Q: The target is a DCC family thiol-disulfide oxidoreductase from an unclassified Shimia: MSDETRVLFNADCPICNAEICHYRAYTKARGLNVAYDDLNSDALSDWKIDPETAARRLHVVKEGKLYVGVAAFVALWSEMPRYRWMAKIVRLPGIWQLSNGVYERILAPWLYRKHLKRSRKA

The starting design is a 91-residue minibinder: GPHHKPFTVAGVLGVIAAIALAPLLRRAARRASSRAARRLRRNARRIARSTRDFLDRAPYMSDDELIQLQFQFVEYVGEIVSTLEEEAARD

Structure prediction before any mutation:
């Protein structure tokens, strides 16, 4: 049974890449068992998620369970002592709903529209 | 304008968390040890300064600078949370 946490992210999204690369550097420096897969690479095939679904939200597999959106960020932040406090706060009643509302209605759609613009130029 | 500044998920949700922590910070400062109270005030000032620098300089900052500022903000909020957790453990 693997204890590895896996993160599926969009390396072609400059903001997404910068944020996730920040976490990748942190987890590598501390020897934490977290792997990062670019949805624009062959690694996507292992996730069994179509490219458009993968681009809409962050996806994380932890302990064999799939987390999507804010839950995916919570799963990832929980692996990192520096960011574990964010996971704790975001899960609180009220804050959970607000965080999900902001992510699902504003941040994710905005990033997805930018992804679509980049894809059309290909 | 139509160009949006680069906001990370950590940055946006960190702002939400900081707003949610404000009443707890006020209550904790009244009951905190002198050392804990100094740490809370120091990090609150760092947050205020970071916010003012953003508001004053954001149009002139590169995307990388804006992203680094957001992680710096997150770090200061994390220090406040750490201080509050340490104080709670003291009973």
């Amino acid at each position: 049974m693997s204890d590895e946490t896996r993160v599926l992210f969009n390396a072609d999204c400059p903001i997404c890449n910068a944020e996730i690369c920040h976490y990748r550097a942190y987890t590598k420096a501390r020897g934490l068992n977290v792997a990062y897969d670019d949805l624009n690479s062959d690694a996507l095939s292992d996730w069994k998620i179509d490219p458009e679904t993968a681009a809409r939200r962050l996806h994380v597999v932890k302990e064999g369970k799939l987390y999507v959106g804010v839950a995916a960020f919570v799963a990832l932040w929980s692996e990192m002592p520096r960011y574990r406090w964010m996971a704790k706060i975001v899960r609180l009643p009220g804050i959970w709903q607000l965080s999900n509302g902001v992510y699902e209605r504003i941040l994710a759609p905005w990033l997805y529209r930018k992804h679509l613009k980049r894809s059309r130029k290909a | 304008g139509p160009h949006h500044k680069p906001f990370t998920v950590a940055g946006v949700l960190g702002v939400i968390a900081a707003i949610a922590l404000a009443p707890l910070l006020r209550r904790a400062a009244r009951r905190a040890s002198s050392r804990a109270a100094r740490r809370l005030r120091r990090n609150a000032r760092r947050i205020a300064r970071s916010t003012r620098d953003f508001l004053d300089r954001a149009p002139y900052m590169s995307d990388d600078e804006l992203i680094q500022l957001q992680f710096q903000f997150v770090e200061y909020v994390g220090e406040i949370v750490s201080t509050l957790e340490e104080e709670a453990a003291r009973d």

How does it sit?

A: The structures and outcomes discussed here are computed predictions, plausible but untested by measurement. In the binder's opening loop, P6 rests on target I15 and T8 on target E19. Helix 1 hydrogen-bonds to that glutamate through its backbone, then follows a hydrophobic surface including target W77, I89 and I95. Helix 3 covers target Y23, Y83 and W85.

Q: Binder V74 packs against target Y83, W85 and M86, and binder E85 forms a salt bridge with target K88. Does V74->F with E85->A sacrifice binding strength?

A: Yes, much predicted strength is sacrificed, and no reliable pose emerges. The ring may crowd its neighbours, while alanine cannot pair with lysine.

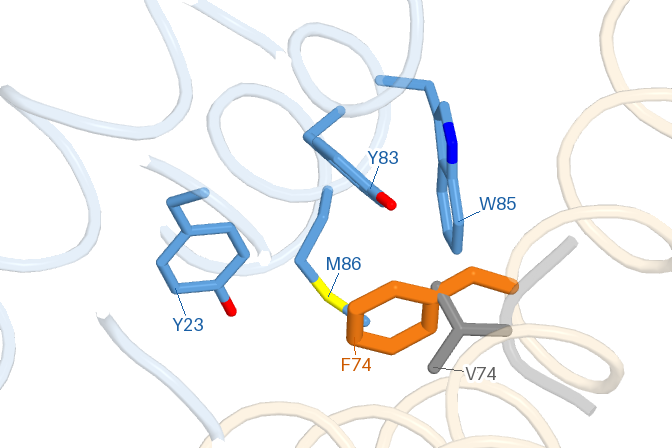
V74->F is shown beside target Y83, W85 and M86, with the old side chain gray, the new one orange and target residues blue. Here and below, any dashes link polar atoms that lie close in one sampled model; the discussion ignores those that don't recur across predictions.

Q: Binder V9 touches target F73, W77 and Y103, with a backbone bond to target E19; G78 grazes target W85. How would V9->N with G78->V change engagement?

A: It greatly weakens predicted engagement, leaving the placement uncertain. Asparagine probably suits the aromatic pocket poorly, and valine may not fit where glycine does.

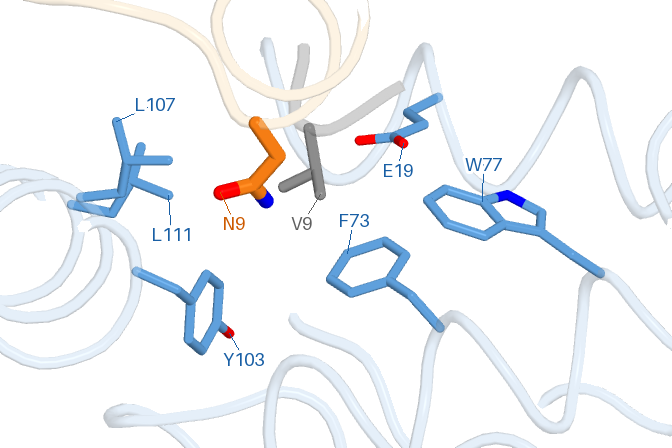
V9->N is shown among target E19, F73, W77 and Y103.

Q: Binder A10 bonds to target E19 and touches target M86, while V12 meets target L107. Would A10->K with V12->N be worth keeping?

A: No, predicted binding declines sharply, with no dependable pose. Burying charged or polar groups against hydrophobic residues is likely costly.

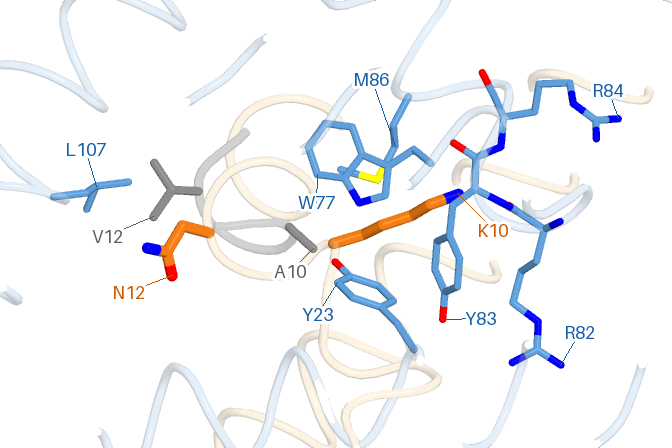
A10->K and V12->N are overlaid on the earlier pose, near target W77, M86 and L107.

Q: Binder F71 lies against target E19, H22, Y23 and Y83, and V74 shares that last contact. True or false: F71->W with V74->T would cost some binding.

A: True, much predicted binding is lost. W71 keeps the same partners, but T74 loses target Y83, and contacts rearrange along the loop and helix 1. A larger ring or a hydroxyl in a hydrophobic spot may disturb the fit.

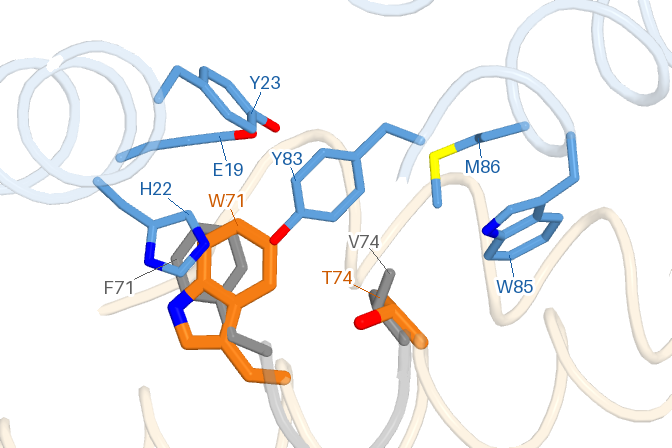
F71->W and V74->T appear with target H22, Y23, Y83 and W85.

Q: Binder A20 touches target I95. Is a variant with A20->W and F71->N, which removes the ring beside target Y23, going to bind worse?

A: Yes, far worse in the prediction, which settles on no clear arrangement. Tryptophan may be too bulky, and asparagine offers little of the ring's packing surface.

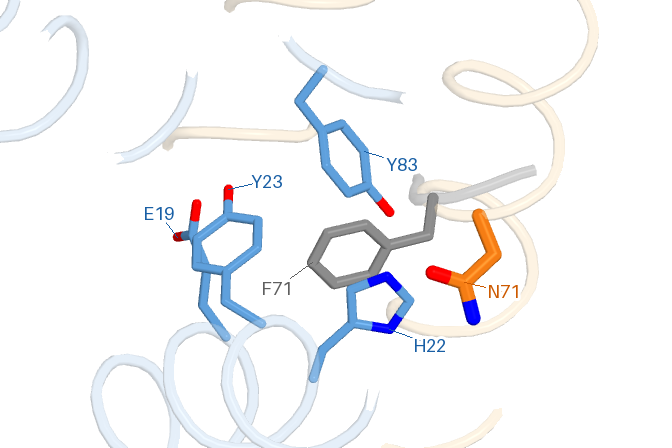
F71->N is overlaid on the earlier pose beside target E19, H22, Y23 and Y83.

Q: Binder L13 contacts target W77 and S99, while S50 in helix 2 has no steady partner. Does L13->F with S50->A make a better binder?

A: Yes, it is predicted to, and this variant becomes the current lead. F13 keeps those contacts and adds target V70 and V90, suggesting the ring fills the hydrophobic pocket more fully. A50 stays off the interface, though it could help by stabilizing its helix.

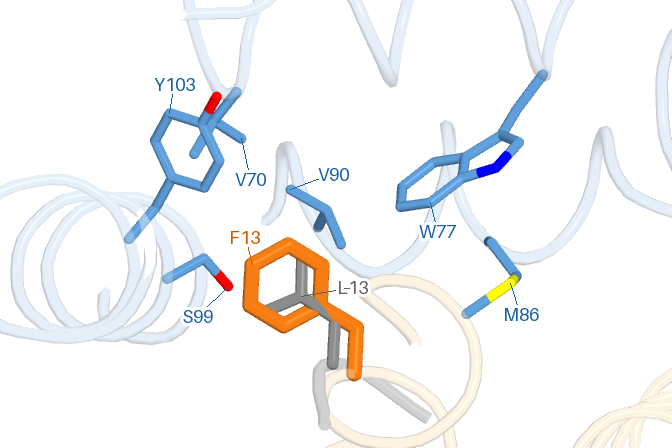
L13->F is shown among target V70, W77, V90 and S99.

Q: In the current lead, V12 meets target L107, and F71 meets target E19, H22 and Y23. Does V12->F with F71->M sacrifice strength?

A: Yes, predicted strength drops steeply. F12 switches to target V102, and M71 retains only target H22, although I67 picks up target A18. Lost aromatic packing at 71 may be part of the cost.

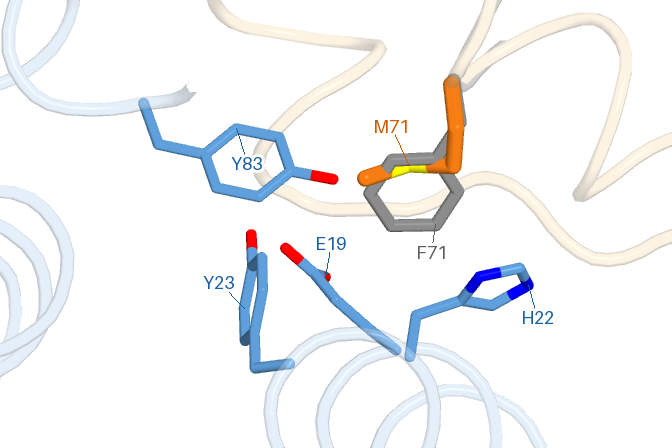
F71->M appears beside target E19, H22, Y23 and Y83.

Q: Binder K5 brushes target I15 and W110, and E85 pairs with target K88. How would K5->G with E85->N change engagement?

A: Modelled engagement weakens greatly. G5 only skims target W110, and the salt bridge disappears, while I67 again reaches target A18. The missing charge pair or a floppier loop could be responsible.

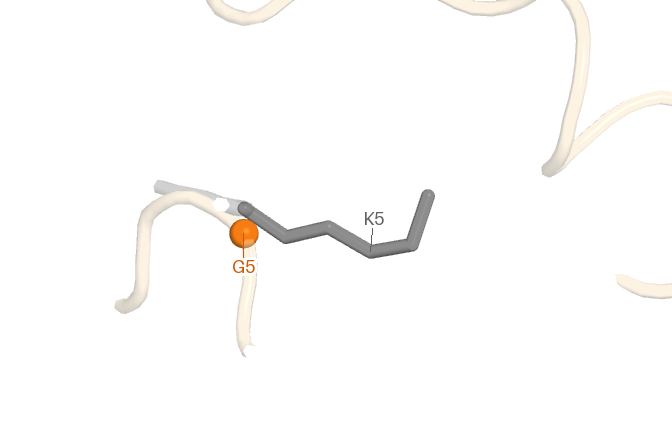
K5->G is shown with no target residue close enough to draw.

Q: Binder F7 lightly touches target I15, and V77 rests on target W85. If F7->H and V77->L were adopted, would they be worth keeping?

A: No, expected binding declines severely. Leucine might crowd the tryptophan, but without a trustworthy pose the cause is unclear.

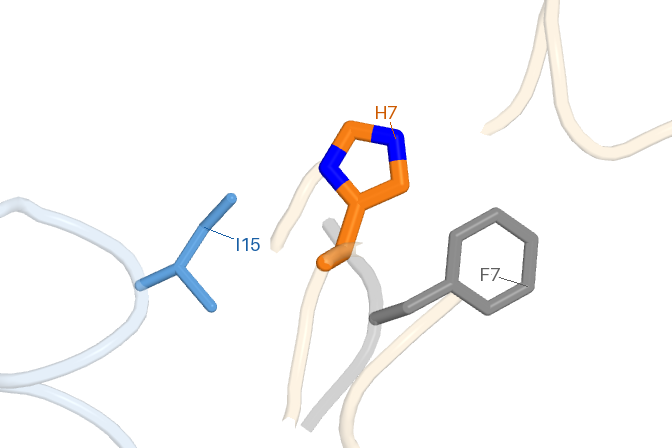
F7->H is shown near target I15.

Q: Binder A17 sits against target W85 and I89, and V74 against target Y83. True or false: A17->Q with V74->A would cost binding.

A: True, the predicted loss is large, and the binder cannot be placed reliably. Glutamine may overfill a tight hydrophobic spot while alanine leaves a gap.

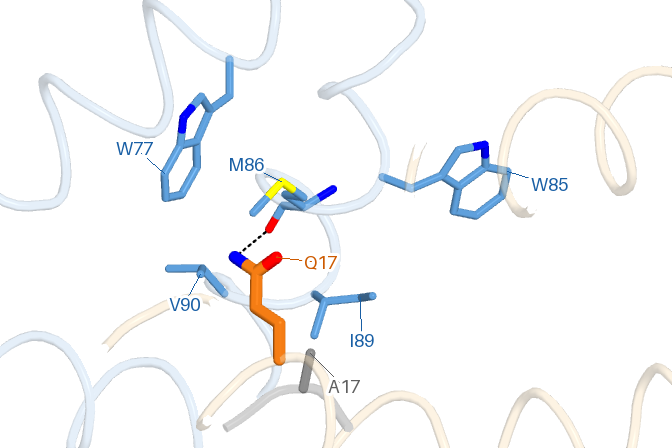
A17->Q appears among target W85, M86 and I89.

Q: Binder H3 grazes target W110 and K114. Is a variant with H3->N and V74->I, enlarging the valine beside target Y83, going to bind worse?

A: Yes, it is predicted to bind worse. N3 loses touch, while I74 keeps target Y83 and adds target M86. The contacts do not clearly explain the decline.

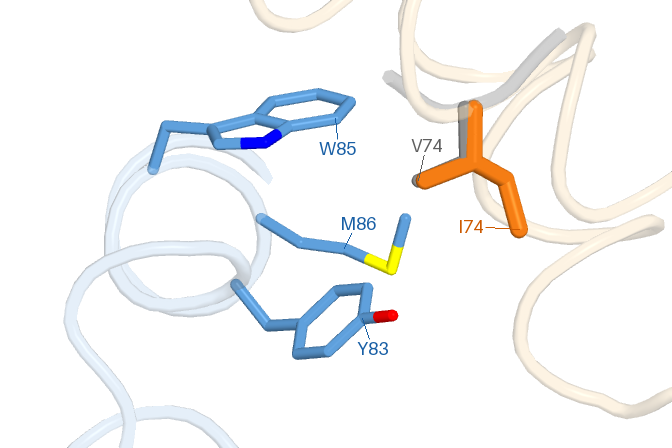
V74->I is shown beside target Y83, W85 and M86.

Q: Do K5->Q and A20->G, replacing residues that skim target I15 and W110 and rest on target I95 respectively, make a better binder?

A: No, a far worse one by prediction. Neither new residue holds a contact, the pose shifts, and the E85 bridge to target K88 breaks. Glycine may both remove an anchor and loosen helix 1.

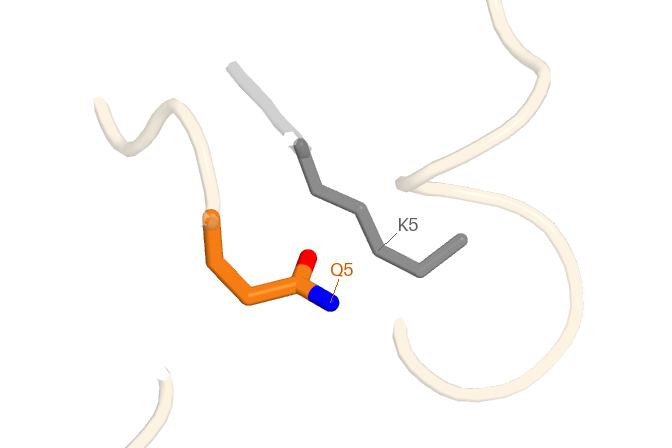
K5->Q appears with no target residue within drawing range.

Q: Binder T8 leans on target E19, and G78 just reaches target W85. Does T8->S with G78->L sacrifice strength?

A: Yes, computed strength falls heavily, with no convincing pose. As with valine earlier, position 78 may lack room, though losing threonine's methyl could also matter.

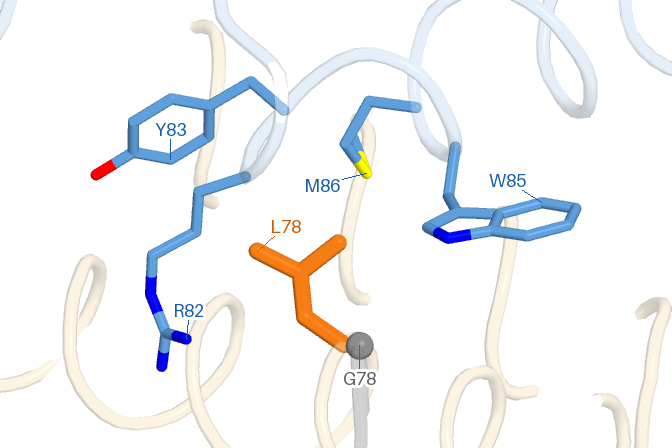
G78->L is shown near target R82, Y83, W85 and M86.

Q: How would H3->R, at the fringe of target W110 and K114, change engagement together with F71->Y, against target E19, H22 and Y23?

A: It weakens predicted engagement drastically, and the docking becomes uncertain. Perhaps even a hydroxyl is too much at 71, or arginine is repelled by target K114.

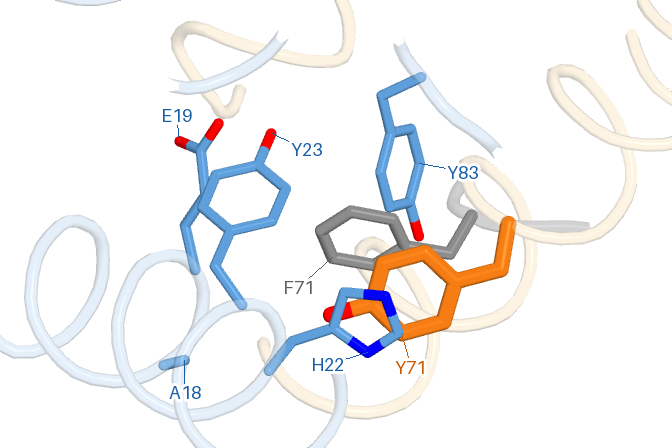
F71->Y appears among target E19, H22, Y23 and Y83.

Q: Binder V9 contacts target E19, F73 and W77, and F13 contacts target V70, W77, V90 and S99. Would V9->T with F13->L be worth keeping?

A: No, predicted binding declines. T9 preserves valine's contacts, but L13 loses target V70. That fits a benefit from the ring, although burying threonine's hydroxyl may contribute.

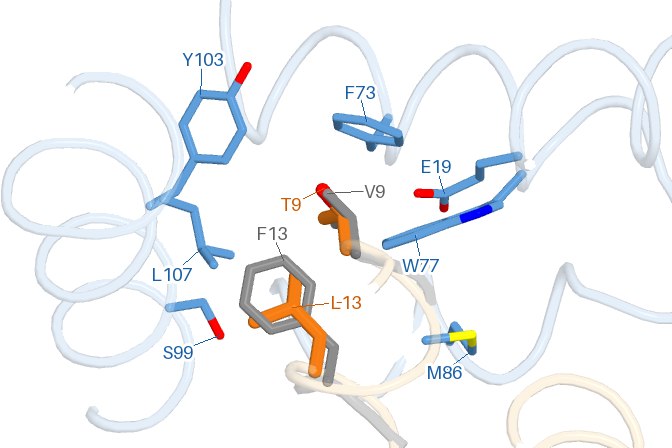
F13->L and V9->T are shown with target E19, F73, W77 and S99.

Q: True or false: V9->K, where valine meets target F73 and W77, plus A17->G, where alanine meets target W85 and I89, would cost binding.

A: True, modelled binding falls a long way, and no credible pose remains. Lysine would probably bury a charge among aromatics, while glycine gives up packing and helix stability.

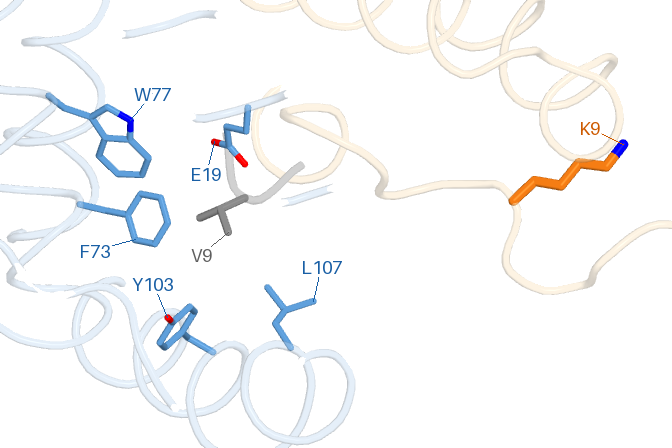
V9->K is overlaid on the earlier pose among target E19, F73 and W77.

Q: Binder Y76 and S82, in helix 3, make no lasting target contact. Is the Y76->R, S82->D variant going to bind worse?

A: No, it is predicted to bind better and becomes the current lead. Neither new residue holds a steady contact, but F13 gains target V102 and Y103, V74 gains a backbone hydrogen bond with target W85, and A10 loses target M86. Attraction between binder D82 and target R82 might help, though the contacts leave the cause open.

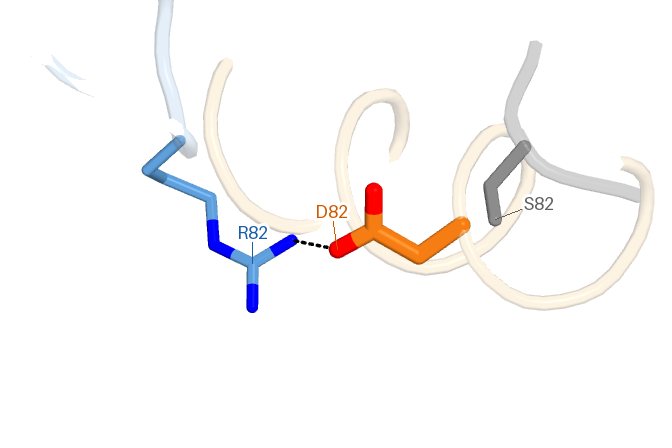
Binder S82->D is shown near target R82.

Q: Binder I16 now only skims target I95, L98, S99 and V102, while A20 rests on target I95. Does I16->M with A20->V make a better binder?

A: Yes, predicted binding improves, and both mutations are kept. M16 packs against target L98, and V20 against target I89 and I95. Elsewhere E79 gains target R82, and V9 loses target Y103. Flexible methionine and the modestly larger valine probably follow this hydrophobic surface more closely.

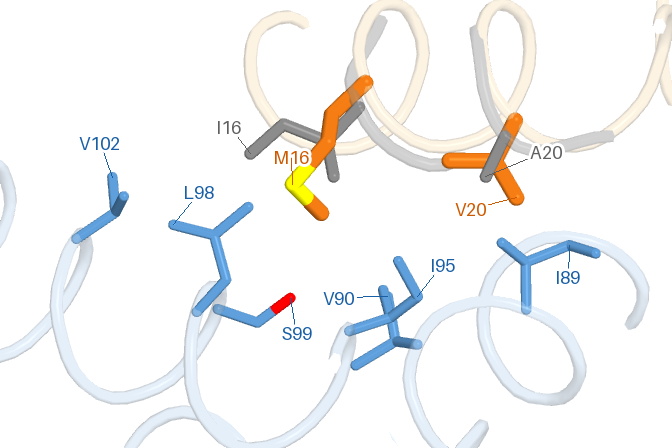
I16->M and A20->V appear beside target I89, I95, L98 and V102.

Q: Which design is best overall?

A: The one carrying L13->F, I16->M, A20->V, S50->A, Y76->R and S82->D. It is predicted to bind far better than the start, with a confidently modelled interface: GPHHKPFTVAGVFGVMAAIVLAPLLRRAARRASSRAARRLRRNARRIARATRDFLDRAPYMSDDELIQLQFQFVERVGEIVDTLEEEAARD

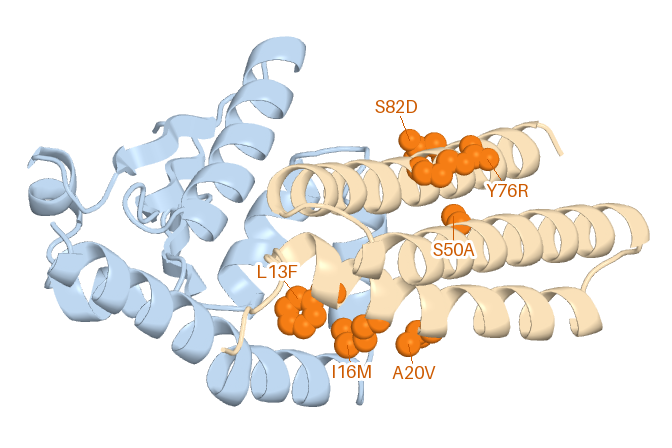
The final complex shows the target in pale blue and the binder in pale orange, with side chains changed from the start as orange spheres.

Q: What does this target want from a binder?

A: The predictions favor a hydrophobic face on helix 1, beginning with backbone bonds from V9 and A10 to target E19. They favor compact nonpolar residues at 9, 10, 12 and 17, phenylalanine at 13 beside target W77, and methionine at 16 and valine at 20 over target L98, I89 and I95.

On helix 3, they favor F71 against target H22 and Y23, with valines at 74, 77 and 81 and glycine at 78 around target W85. Acidic residues suit the rim: in the final model, E75 hydrogen-bonds to target H22 and Y83, while D82 and E85 form salt bridges with target R82 and K88.

They disfavor polar residues in the hydrophobic face, glycine at 17 or 20, bulk at 78, and replacing F71, V74 or E85. Because the mutations come in pairs, each single-position preference remains an inference.